# Substitutions in a minibinder against the Der KH-like domain

The target is the KH-like domain of the GTPase Der from Rhodopirellula baltica.

Target sequence: SRVSTGELNRILRAAIEQHPPAMYQGRRPKIFYATQVSTEPPTVVVMCSDPKALTHDYQRYLIGWMRDHLPFGEVPIKLYMQQRS

Starting binder sequence: DPQLENNLNVVYNMIILWQGVLADEIREYRDNMAARDWKEARIAYNDILKSIRFLKKLSKLYKTIYNAIKSGDPGDAAQARSDFADIMFN

Predicted starting complex, target first:
């Protein structure tokens, strides 16, 4: 399945508002936006200020939120955290 | 090639969204300069430079993918997929 970039970002923005990422080394990481790069399996790249600041636990939260609110169904979702470089 | 078409659309949307990020960073720079907060203004200025550099990379990637689609050459397609992966996964 594929979702629009607008829908993906609206859903992920809601997830962040519900449960913001924790401070990391005195800094709050920024999440700029997300994009779906593949469909089988659904693969989402999240552009952020510091991928190391977005813990595995937080990524698991985002994956659960996406599974609950997007039409990816029961299949595994691949999530990549990337910085601008 | 459906994968290249998908990749082109992804890069296009990234350019549009990152132009918004750049606009926000410029506004932040202007606000901090007006407030005479030189430390925060310098941080915002460096963020602007990073965003401009990244937009240049995305523009180049867009052209690479576009040209690979038009040429139909397998070598061009392989290069376009490699360049896309470098930005998205590395």
């Amino acid at each position: 399945s594929r979702v629009s970039t607008g829908e993906l970002n609206r859903i992920l923005r809601a997830a962040i508002e519900q449960h913001p990422p924790a401070m990391y080394q005195g800094r709050r990481p920024k999440i700029f936006y997300a994009t779906q790069v593949s469909t089988e399996p659904p693969t989402v790249v999240v552009m952020c200020s510091d991928p190391k600041a977005l813990t595995h636990d937080y990524q698991r939260y985002l994956i659960g939120w996406m599974r609950d609110h997007l039409p990816f169904g029961e299949v595994p979702i691949k999530l990549y955290m990337q910085q601008r470089s | 090639d459906p994968q290249l078409e998908n990749n082109l659309n992804v890069v296009y949307n990234m350019i549009i969204l990152w132009q918004g990020v750049l606009a926000d960073e410029i506004r932040e720079y202007r606000d901090n300069m007006a407030a005479r907060d030189w430390k925060e203004a310098r941080i915002a200025y460096n963020d602007i430079l990073k965003s401009i550099r990244f937009l240049k990379k995305l523009s180049k990637l867009y052209k690479t993918i576009y040209n690979a689609i038009k040429s139909g050459d397998p070598g061009d397609a392989a290069q376009a997929r490699s360049d896309f992966a470098d930005i998205m996964f590395n």

Every structure and outcome described here comes from prediction rather than measurement.

## Round 1: M14F

The M14F variant's predicted grip on the target is looser than before, so the starting design remains the incumbent. In binder helix 1, M14 rests against target Y33 and M47. Phenylalanine keeps both and adds target T35, but binder F84 loses contact with target V37. A rigid ring may fit here less comfortably than flexible methionine.

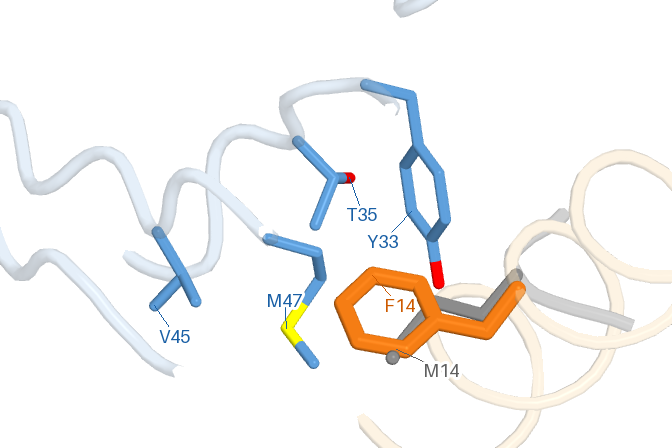
M14F near target Y33, T35, V45 and M47, with the old side chain gray, the new one orange and target residues blue. In every panel, a dashed line is a polar contact in that particular model; the text follows the consensus of the predictions, so the two can differ.

## Round 2: N6W

The N6W variant is predicted to be a far stronger binder than the incumbent, and replaces it. In helix 1, asparagine hydrogen-bonds to target R2 and the V37 backbone. Tryptophan lies across target R2, Q36, V37, S38 and T39 and hydrogen-bonds to the Q36 backbone. The gain probably comes from covering more surface while still offering a hydrogen bond donor.

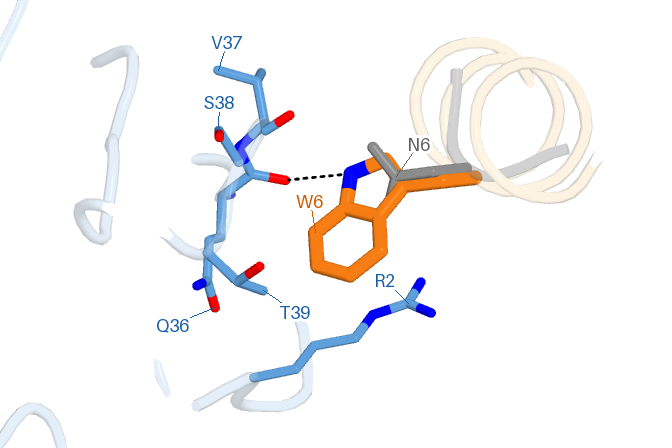
N6W with target R2, Q36, V37, S38 and T39.

## Round 3: W6T

W6T seems to diminish predicted affinity sharply, and W6 stays. Threonine only grazes target R2, giving up the broad packing and backbone hydrogen bond of tryptophan. It is presumably too short to span this patch.

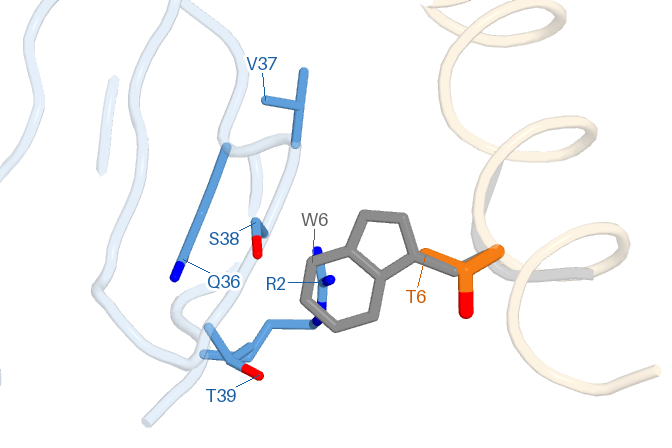
W6T beside target R2 and the stretch from Q36 to T39.

## Round 4: S59T

With S59T, modelled binding stays about level, and the incumbent keeps S59. Neither residue at this helix 2 position has a lasting contact with the target. Contacts come and go elsewhere with little net effect, as might be expected of a conservative substitution outside the interface.

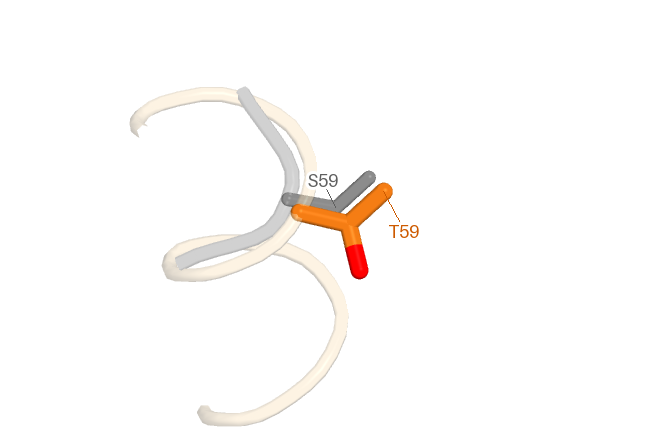
S59T, with no target residue near enough to be drawn.

## Round 5: Q3F and I43E

The variant with Q3F and I43E is predicted to engage the target less strongly than the incumbent, so neither is kept. In helix 1, Q3 brushes target V37, whereas F3 finds no steady partner. In helix 2, E43 turns a glancing contact with target R27 into a salt bridge. However, binder E40 loses its own bridge to R27, and binder K39 comes close to that like-charged arginine. The new bridge may merely replace the old, though the two substitutions' effects cannot be separated.

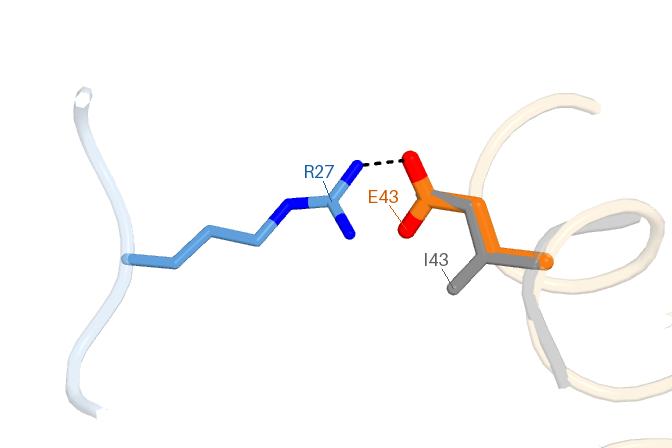
I43E next to target R27.

## Round 6: V21L

V21L loosens the computed grip on the target and is dropped. Both side chains sit against target F32 from helix 1. Elsewhere, binder W6 parts from target S38, binder W18 from target Y33, and binder E28 from its salt bridge with target K30. The longer leucine may nudge the helix out of place.

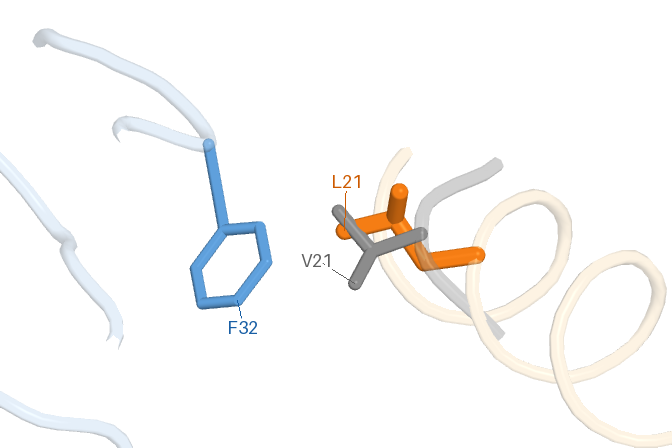
V21L against target F32.

## Round 7: V10Q and F54A

Together, V10Q and F54A give a far weaker predicted binder, and the incumbent stands. In helix 1, Q10 trades valine's packing against target T35 for hydrogen bonds to T35 and the Q36 backbone. In helix 2, A54 gives up the ring's contact with target M47 and R84 and only skims S85. Binder M14 also leaves M47. Lost hydrophobic packing is a plausible cause, but neither substitution is tested alone.

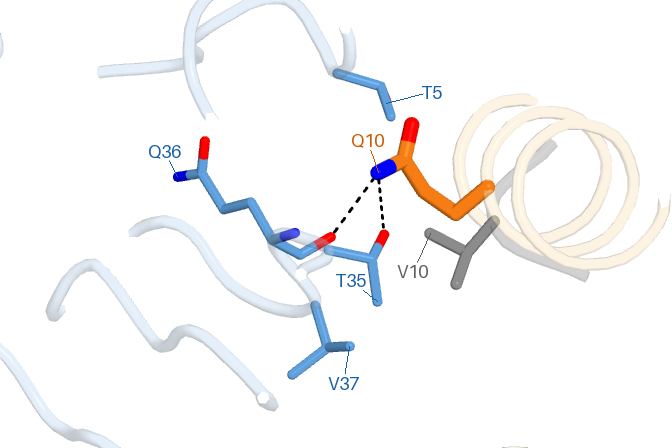
V10Q among target T5, T35, Q36 and V37.

## Round 8: L17W

L17W seems to enhance affinity in the model, and joins W6 in the incumbent. In helix 1, leucine touches target Y33, while tryptophan keeps that contact and extends to target N9. The extra reach appears to outweigh the loss of binder W18's contact with Y33 and binder K57's hold on target S85.

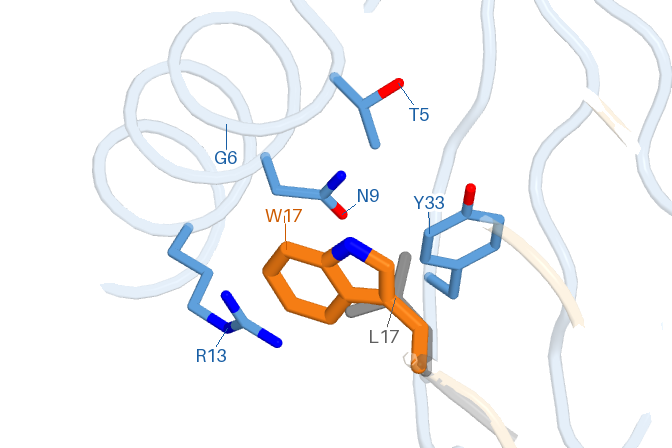
L17W with target T5, G6, N9, R13 and Y33.

## Round 9: D47S and F89T

Given D47S and F89T, predicted binding drops steeply, and both are discarded. In helix 2, D47 forms a salt bridge with target R84, which neutral serine hardly reaches. In helix 3, F89 covers target V37, V45 and Y80, while threonine retains only Y80. Binder E28 and E40 also lose their bridges to target K30 and R27. Lost charge pairing, reduced hydrophobic cover or both could be responsible.

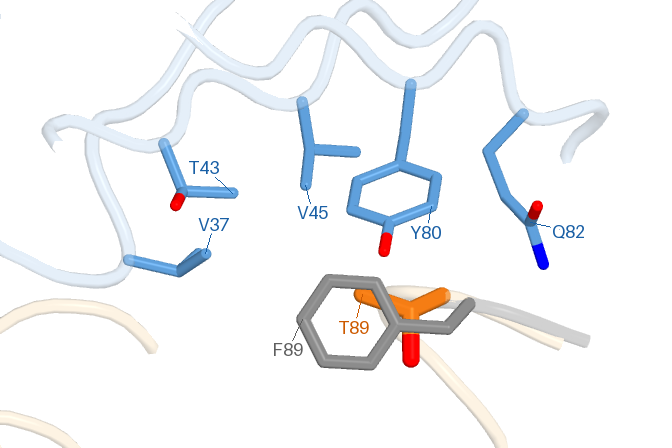
F89T facing target V37, T43, V45, Y80 and Q82.

## Round 10: D47W and S51E

The variant with D47W and S51E is expected to engage the target far less strongly than the incumbent, which is retained. Before the change, D47 pairs with target R84 and S51 lightly touches it from the next turn of helix 2. The variant cannot be placed reliably on the target, so there are no new contacts to explain the result.

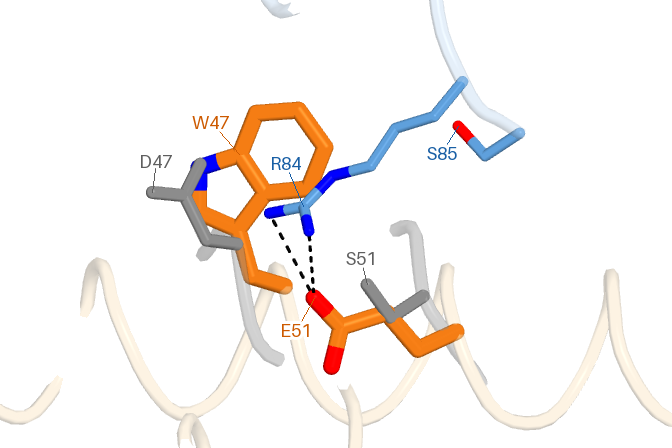
D47W and S51E with target R84 and S85.

## Round 11: W6N

The W6N variant's modelled grip is looser than before, so W6 stays. Asparagine recovers its original hydrogen bonds to target R2 and the V37 backbone but forfeits the ring's packing, and binder W17 shifts from target N9 to R13. This reversal supports the reading of round 2, now with W17 present.

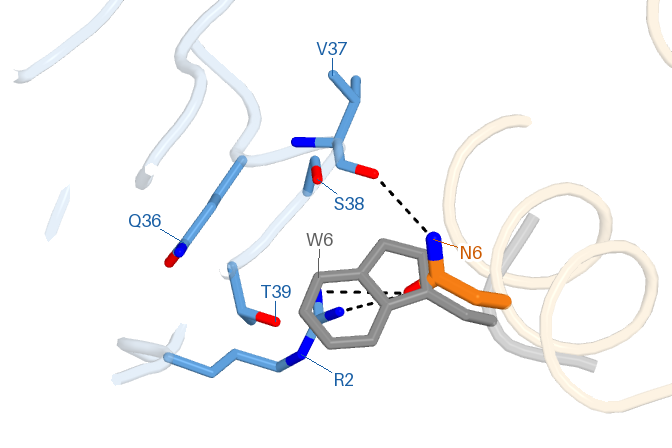
W6N alongside target R2, Q36, V37, S38 and T39.

## Round 12: W17M

The W17M variant is about the same as the incumbent in predicted binding, and W17 is kept. Methionine holds target Y33 but not N9. Meanwhile binder W18 returns to Y33, and binder S51 and K57 hydrogen-bond to target R84 and the S85 backbone, respectively. These gains may compensate, and reaching N9 does not appear essential.

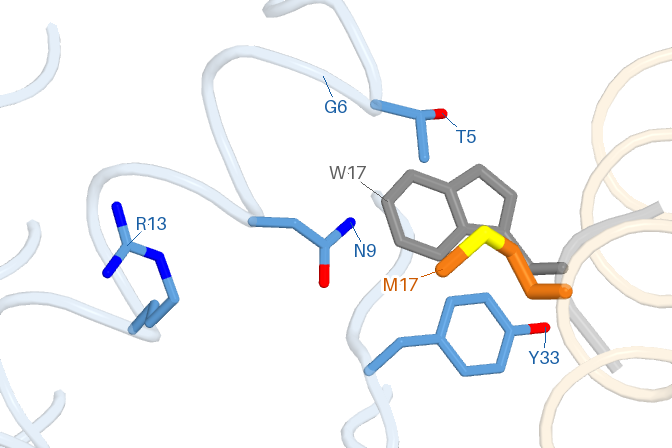
W17M near target T5, G6, N9, R13 and Y33.

## Round 13: W6E and W18E

W6E and W18E together seem to enhance predicted affinity greatly, and both enter the incumbent. E6 gives up tryptophan's broad footprint for a salt bridge with target R2. Further along helix 1, W18 lies against target F32, M47 and R84, whereas E18 hydrogen-bonds to target Y33 and forms a salt bridge with R84. Binder D47 loses its own bridge to that arginine. Matching the target's positive charges probably explains the gain, although neither substitution is isolated.

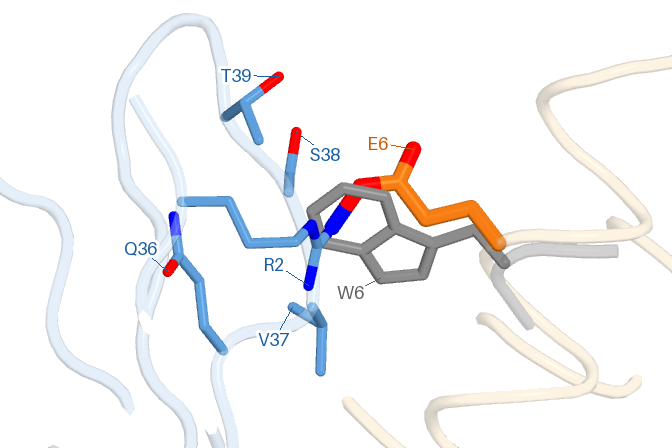
W6E with target R2, Q36, V37, S38 and T39.

## Round 14: E6V

With E6V, computed binding stays roughly level, and E6 remains. Valine loses the salt bridge and scarcely meets target R2, while contacts elsewhere are both gained and lost. The bridge therefore looks dispensable in this design, which points indirectly to E18 as the larger contributor in round 13.

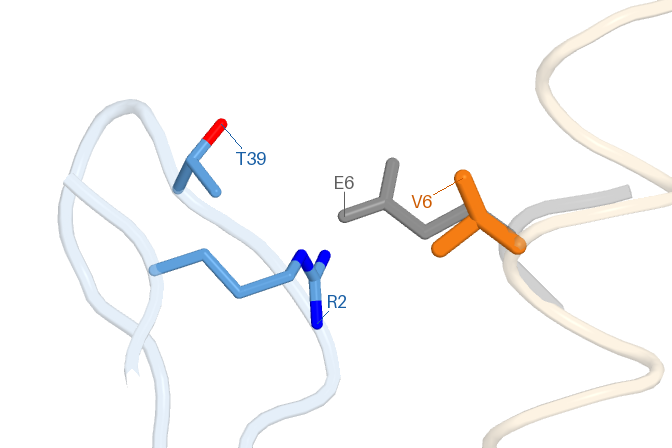
E6V near target R2 and T39.

## Round 15: M14Y

The M14Y variant is predicted to engage the target far less strongly than the incumbent, and M14 stays. Methionine nestles against target Y33, T35 and M47. The tyrosine variant has no trustworthy bound arrangement, so its contacts are unknown. Taken with M14F, the result suggests that this site accommodates aromatic rings poorly.

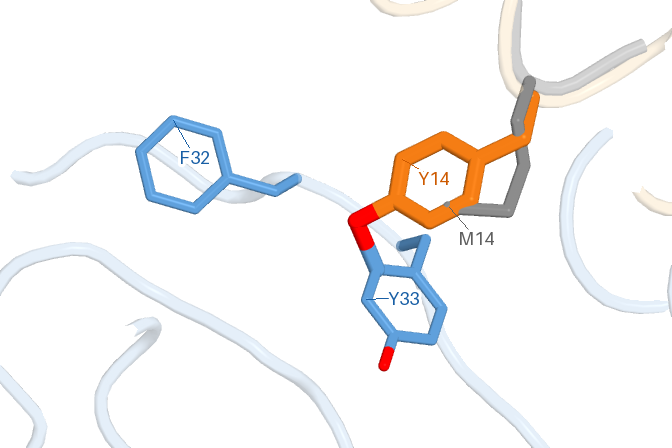
M14Y near target F32 and Y33, with the old binder laid onto the new pose.

## The design with N6E, L17W and W18E

The best design overall is the incumbent from round 13, which differs from the start by N6E, L17W and W18E. Its interface is modelled with confidence, and its predicted binding is far stronger than the starting design's.

Final binder sequence: DPQLEENLNVVYNMIIWEQGVLADEIREYRDNMAARDWKEARIAYNDILKSIRFLKKLSKLYKTIYNAIKSGDPGDAAQARSDFADIMFN

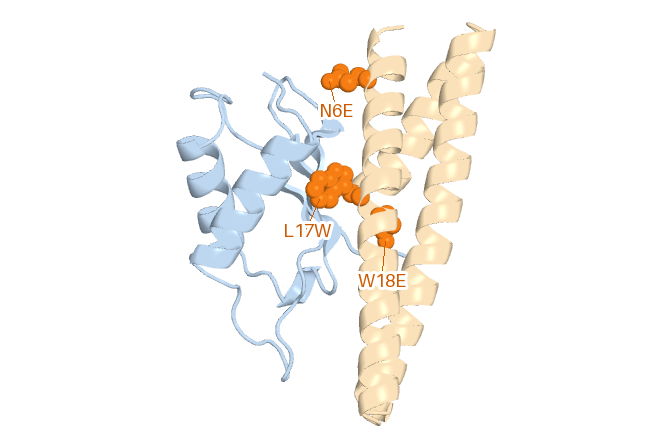
The whole final complex, with the target pale blue, the binder pale orange and side chains that differ from the start as orange spheres.

## What this target wants from a binder

The predictions favor hydrophobic cover over the target's strands. Binder M14 and F54 meet target M47, binder V21 meets target F32 and Y33, and binder V10, F84, M88 and F89 gather around target V37. Among the residues tried, position 14 prefers flexible methionine and position 21 compact valine. Position 17, on target Y33, does better with tryptophan than leucine, and methionine serves about as well as tryptophan.

Around this core, the favored design sets acidic side chains against basic target loops: E18 and E25 with target R84, E28 with target K30, and E40 with target R27. Glutamate at 18 looks especially useful, though it is only introduced together with E6. Position 6 depends on context. Alongside W18, tryptophan beats asparagine and threonine, while alongside E18, glutamate and valine fare alike.

The predictions argue against aromatic rings at 14 and leucine at 21. They also disfavor the paired substitutions that remove F54 or F89, enlarge both 47 and 51, or combine F3 with E43. A new hydrogen bond or salt bridge is no guarantee of better predicted binding when existing contacts are lost along with it.